A tyrosine on one strand of YabP, a spore protein from Clostridia, marks this binding site, with leucines and several acidic side chains nearby. The binder is an 89-residue miniprotein that meets it mainly through its own strands.

Target sequence: MADGQHQLSIINREKLVISGVLQVLNYDEEEILLETTLGYLVIKGSNFNISNLSLETGNLELSGRVNNLSYSEGKGARGKGLMQRLFK

Starting binder: EKYEKKVKFPDLTLYIGDDRARVEAQGKTYELRKVDSYISDSGTLVTIFEDINNTGVQVHVFKLKNGKSAYLYIWKENGKRNAKVYHAR

Backbone model:
């Protein structure tokens, strides 16, 4: 029942525009962990700053130097969705 | 005291404690309780607070290993889920 389309654009390796974002699970200067409509997305790099976020529309804008992006079907024990985060 | 830290932004004031938080925004006050805490792979302490009255208001605290903090404020307005990220020094 995930209706939002997930897209990711990397502009000049210093700006990311991301849609289909369901939640921000980690945010620091070297790592962004997102729950998206297509799985968990780990973005690694440096000097990360979330410049815009709308969870209503599922859109996120991020600045920073991007080194690595990877998707996972579940981040270990969190592949069962949000319930484990809220009750842990 | 209940709160160990007060953080003020133009449109949001946060009081953050070990197990409780308070949010003052737009003339409203929300009392929140801690519902989760974990350390990310990058070493950031993430703490999640949720309004005790189940309004959907949440604050996520990201305490970075470099001593800086960021805050994710989530609230509902007209049935719509809103969010904003705040950075402290």
């Amino acid at each position: 029942m995930a209706d939002g389309q997930h897209q990711l654009s990397i502009i000049n390796r210093e700006k990311l525009v991301i849609s289909g974002v369901l939640q921000v699970l980690n945010y620091d200067e070297e790592e962004i962990l997102l729950e998206t409509t297509l799985g968990y997305l780990v973005i690694k790099g440096s000097n990360f700053n979330i410049s815009n976020l709308s969870l209503e529309t599922g859109n996120l804008e991020l600045s920073g130097r991007v080194n690595n992006l990877s998707y996972s079907e579940g981040k270990g024990a969190r592949g069962k969705g949000l319930m484990q985060r809220l009750f842990k | 005291e209940k709160y160990e830290k007060k953080v003020k932004f133009p449109d949001l004031t946060l009081y953050i404690g070990d197990d409780r938080a308070r949010v003052e925004a737009q003339g409203k006050t929300y009392e929140l309780r801690k519902v989760d805490s974990y350390i990310s792979d990058s070493g950031t302490l993430v703490t999640i607070f949720e309004d005790i009255n189940n309004t959907g208001v949440q604050v996520h605290v990201f305490k970075l290993k470099n001593g800086k903090s960021a805050y994710l404020y989530i609230w509902k307005e007209n049935g719509k889920r809103n969010a904003k990220v705040y950075h402290a020094r």

Nothing was tested at the bench: all structures and effects on binding are a model's predictions. At the start, binder residues Phe62, Ala70, Val85 and His87 surround that tyrosine, target Tyr27. Each design makes one substitution in the current lead, the best binder so far, and is compared with it.

Q: What does isoleucine in place of Leu12 do?

A: Predicted binding is weaker, so leucine stays. On the binder's second strand, neither residue keeps contact with the target. Elsewhere, contact with target Asp28 and hydrogen bonds to target Glu29 and Leu22 disappear, suggesting an indirect effect through the fold.

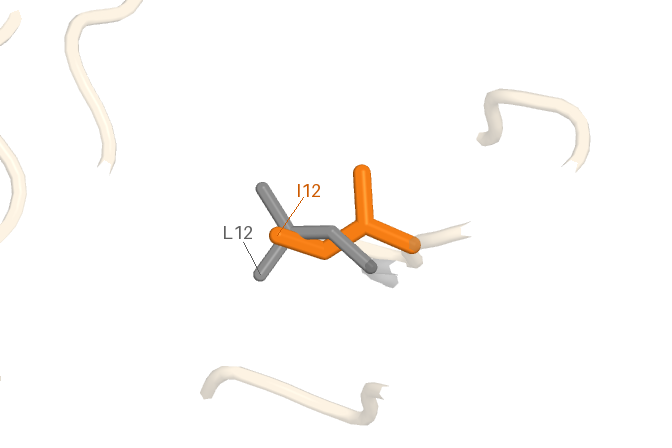
Isoleucine (orange) in place of Leu12 (gray), with no target residue (blue in other close-ups) near enough to draw. Only one of the repeated predictions is pictured each time, with dashes for its possible hydrogen bonds; a bond that most other predictions lack is treated as absent in the text.

Q: How does glutamine in place of Asp36 fare?

A: It is predicted to bind more weakly and is dropped. Aspartate, on the fourth strand, rests against target Arg85, while the glutamine design cannot be placed reliably. Losing a negative charge beside arginine may be the cost.

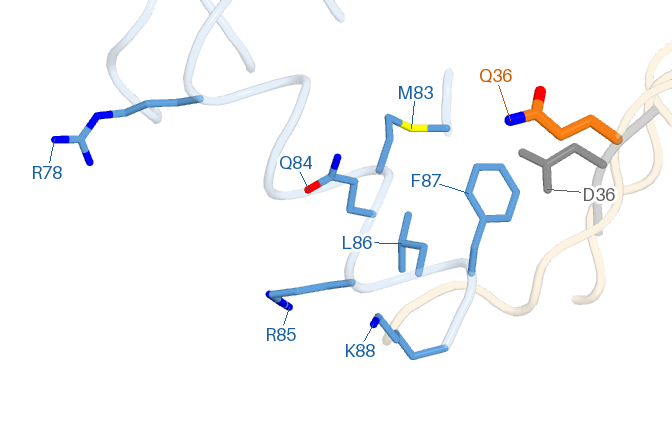
Glutamine in place of Asp36, with target Arg78 and Met83 through Lys88.

Q: What follows from glutamate in place of Gln58?

A: The modelled interface improves, and Glu58 joins the current lead. Glutamine on this sixth strand has no lasting target contact, and glutamate only grazes target Gln23. Binder Asn66 also loses its hydrogen bond to target Glu29, so the contacts do not explain the gain.

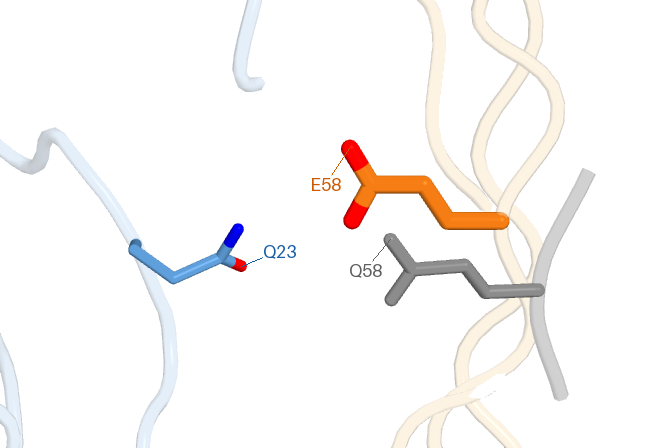
Glutamate in place of Gln58, with target Gln23.

Q: What about glutamine in place of Asn82?

A: Predicted binding is stronger, and Gln82 is kept. Asparagine, on the eighth strand, has no steady partner on the target, whereas glutamine hydrogen-bonds to target Glu56. One extra methylene probably brings the amide within reach.

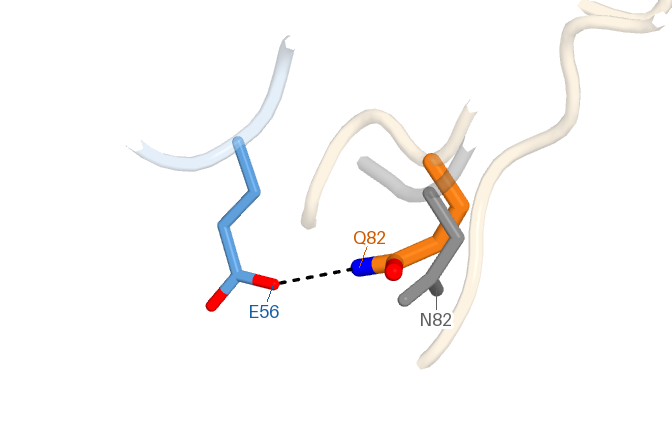
Glutamine in place of Asn82, with target Glu56.

Q: What happens with asparagine in place of Ser40?

A: The modelled interface deteriorates sharply, so serine remains. From the fourth strand, serine lies against target Asn26 and hydrogen-bonds to it. Asparagine yields no dependable arrangement, perhaps because an amide is too large for a space that suits a hydroxyl.

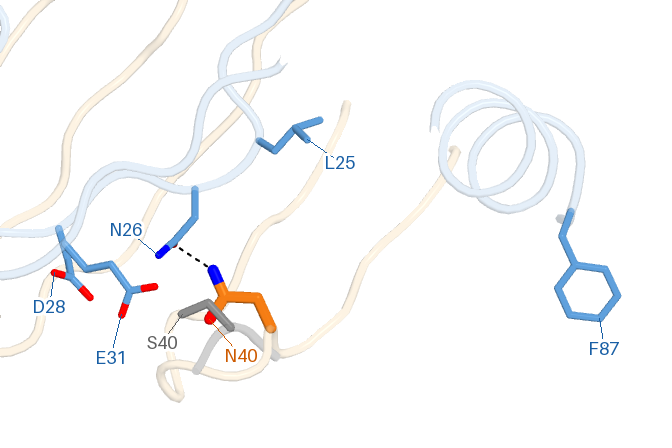
Asparagine in place of Ser40, with target residues including Asn26, Asp28 and Glu31.

Q: How does tyrosine in place of Phe62 fare?

A: This design is predicted to bind far more weakly and is set aside. Phenylalanine, on the sixth strand, presses against target Asn26 and Tyr27. With tyrosine the binder's placement is uncertain, and the added hydroxyl may be hard to accommodate.

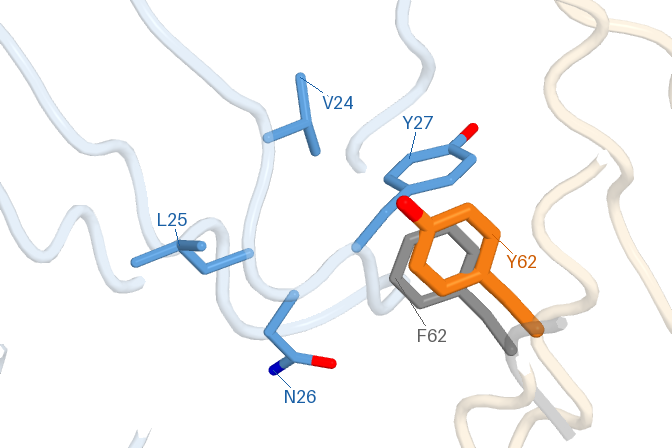
Tyrosine in place of Phe62, with target Val24 through Tyr27.

Q: What does alanine in place of Ser42 do?

A: Predicted binding is much weaker, and serine is retained. This loop serine hydrogen-bonds to target Asp28 and sits against target Glu31, while alanine scarcely reaches either. The hydroxyl, a good donor to carboxylates, seems to be what is missed.

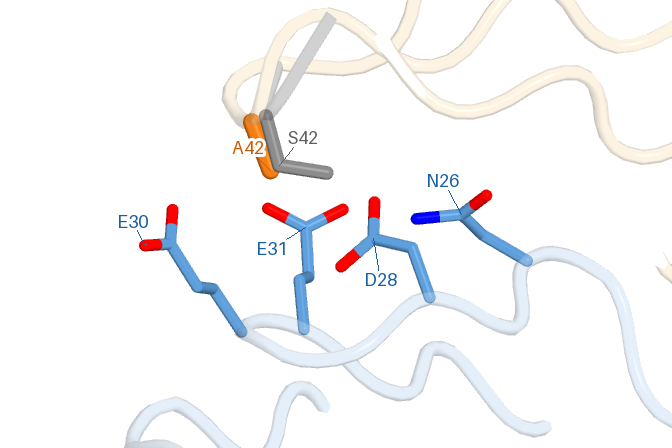
Alanine in place of Ser42, with target Asn26, Asp28, Glu30 and Glu31.

Q: What comes of tyrosine in place of Lys80?

A: The modelled interface deteriorates, so lysine stays. Both side chains reach from the eighth strand to lie against target Glu56, but only lysine forms a salt bridge. New packing between binder Gln82 and that glutamate apparently cannot make up for it.

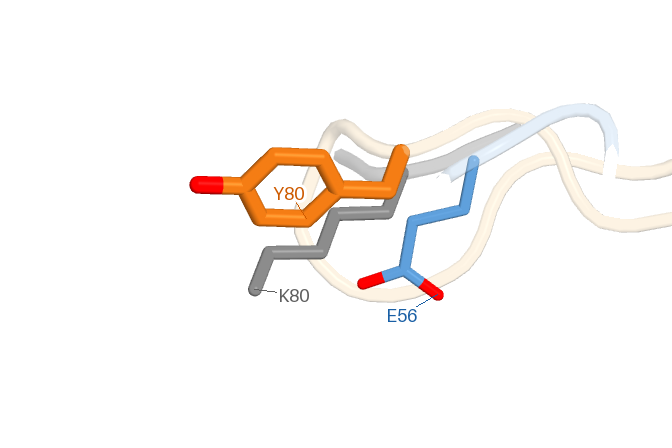
Tyrosine in place of Lys80, with target Glu56.

Q: What about aspartate in place of Ser42?

A: It is predicted to bind much more weakly and is discarded. No trustworthy bound structure emerges. Like alanine, aspartate cannot supply serine's hydrogen bond to target Asp28, and its charge is probably repelled by this acidic patch as well.

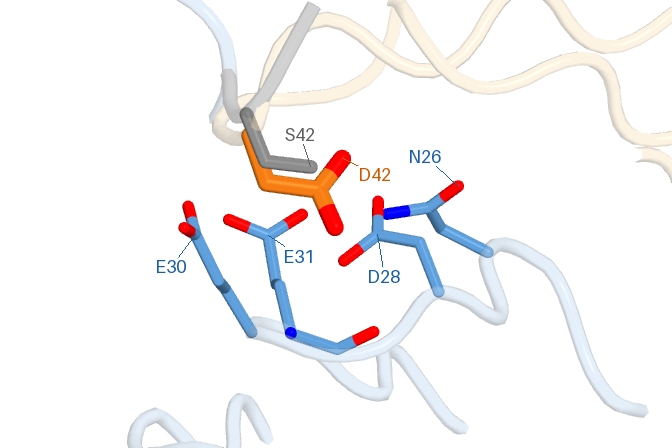
Aspartate in place of Ser42, laid onto the earlier design's pose, with target Asn26, Asp28, Glu30 and Glu31.

Q: What happens with arginine in place of His60?

A: The design is predicted to bind more tightly and becomes the current lead. Histidine, on the sixth strand, only brushes target Gln23 and Val24. Arginine lies along that glutamine and hydrogen-bonds to the valine's backbone, while binder Leu72 gains contact with the same valine. A long, flexible donor seems well suited to reaching this target strand.

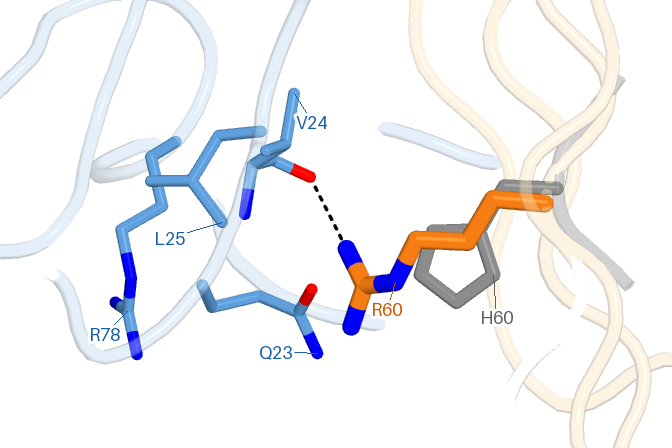
Arginine in place of His60, with target Gln23, Val24, Leu25 and Arg78.

Q: What follows from proline in place of Leu72?

A: Predicted binding is far weaker, so leucine is kept. Proline gives up leucine's contact with target Val24. Although some contacts form elsewhere, binder Lys68 loses its salt bridge to target Glu29, and binder Val85 leaves target Tyr27. Lacking a backbone NH, proline probably distorts the binder's seventh strand, where it sits.

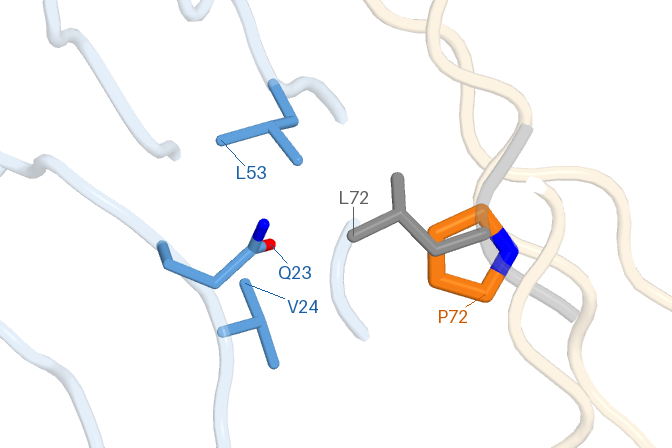
Proline in place of Leu72, with target Gln23, Val24 and Leu53.

Q: How does glutamine in place of Arg60 fare?

A: The modelled interface deteriorates greatly, and arginine stays. Where arginine engages target Gln23 and the backbone of target Val24, glutamine leaves the complex poorly defined. Like histidine, it may lack the necessary reach or charge.

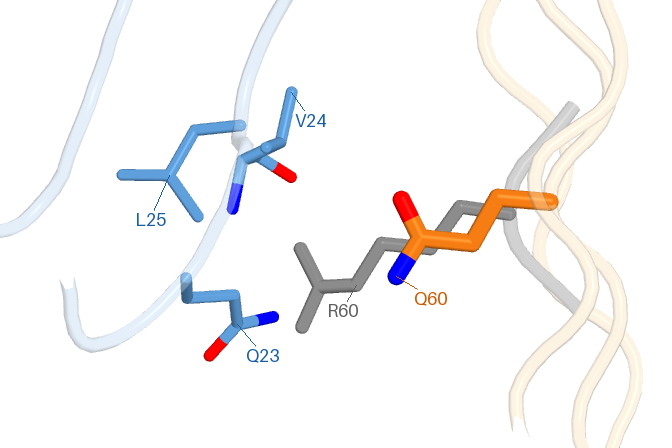
Glutamine in place of Arg60, with target Gln23, Val24 and Leu25.

Q: What does asparagine in place of Ser37 do?

A: Predicted binding is essentially unchanged, and the current lead stands. Serine, on the fourth strand, skims target Leu86, and asparagine skims target Gln84 and Phe87 instead. Neither appears to contribute much.

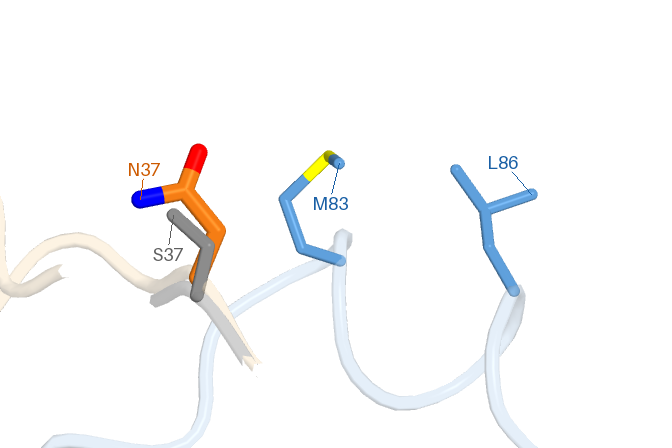
Asparagine in place of Ser37, with target Met83 and Leu86.

Q: With Arg60 now in the binder, what comes of tyrosine in place of Phe62?

A: Again predicted binding is far weaker, and phenylalanine remains. Tyrosine keeps the contacts with target Asn26 and Tyr27, touches target Val24 and hydrogen-bonds to its backbone. New polar links reach target Glu29 and Glu30, but binder Lys68 loses its salt bridge and binder Leu72 parts from target Val24. The hydroxyl may be accommodated only by unsettling its surroundings, so a new hydrogen bond need not be a net gain.

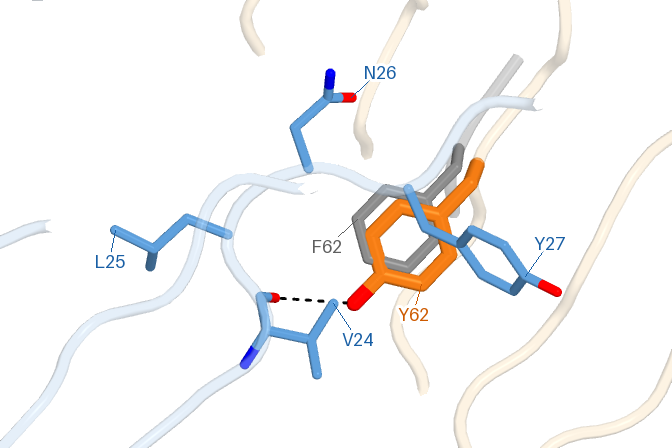
Tyrosine in place of Phe62, with target Val24, Leu25, Asn26 and Tyr27.

Q: What about isoleucine in place of Phe62?

A: It is predicted to bind far more weakly and is not adopted. The model cannot settle on a bound arrangement. A branched aliphatic chain presumably cannot cover target Asn26 and Tyr27 as the flat ring does. Taken with tyrosine, this suggests a preference for an unadorned aromatic ring.

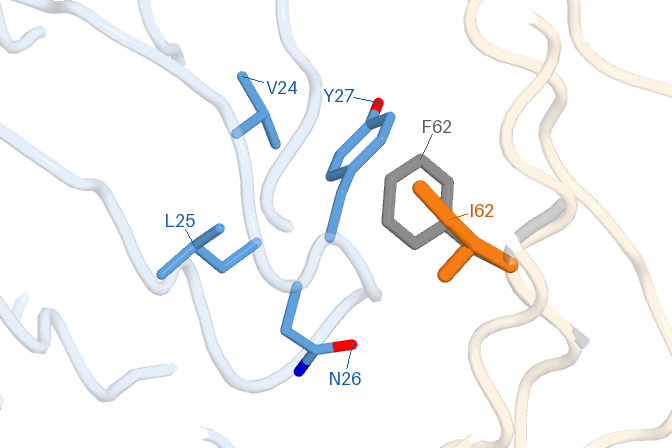
Isoleucine in place of Phe62, laid onto the earlier design's pose, with target Val24 through Tyr27.

Q: What happens with arginine in place of Ile74?

A: The modelled interface deteriorates markedly, so isoleucine stays. From the seventh strand both touch target Leu55, and arginine also reaches target Gln23. Binder Lys65 gains a salt bridge, but binder Lys68 loses one, and binder Arg60 loses its hydrogen bond to target Val24. A second arginine at target Gln23 may crowd or repel the first.

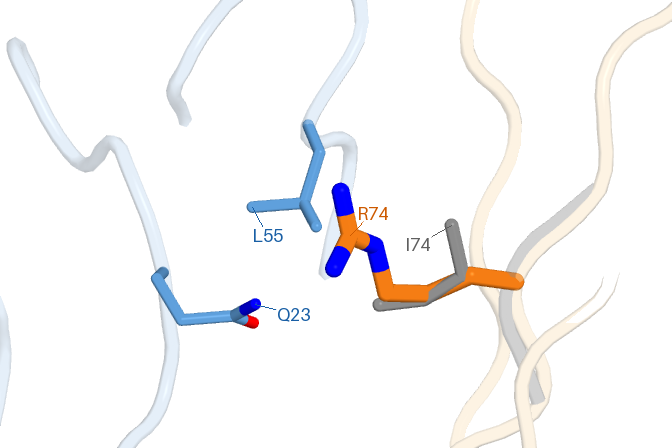
Arginine in place of Ile74, with target Gln23 and Leu55.

The best design overall carries Glu58, Arg60 and Gln82. Its interface is modelled with confidence, and it is predicted to bind far more tightly than the starting binder.

Final binder: EKYEKKVKFPDLTLYIGDDRARVEAQGKTYELRKVDSYISDSGTLVTIFEDINNTGVEVRVFKLKNGKSAYLYIWKENGKRQAKVYHAR

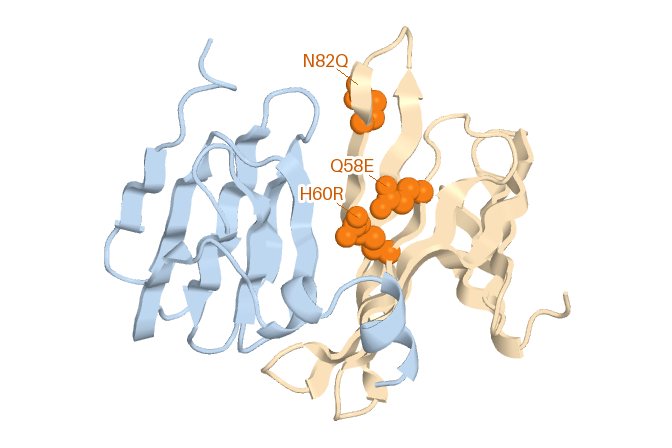
The whole final complex, with the target pale blue, the binder pale orange and the side chains that differ from the start as orange spheres.

Against this target, the predictions favor phenylalanine at binder position 62, lying on target Asn26 and Tyr27, and small hydroxyl side chains at 40 and 42 to bond with target Asn26 and Asp28. They favor aliphatic residues at 72 and 74 against target Val24 and Leu55, arginine at 60 to reach the target's backbone, and lysine at 80 with glutamine at 82 around target Glu56. Glutamate at 58, aspartate at 36 and leucine at 12 are also preferred, for less clear reasons. Binder Tyr38, Arg81, Ala83, Val85 and His87 add further modelled contacts, though no substitution probes them.

The predictions disfavor proline within the seventh strand, another negative charge facing target Asp28 and Glu31, arginine at binder position 74, and even modest changes to binder Ser40, Ser42 or Phe62.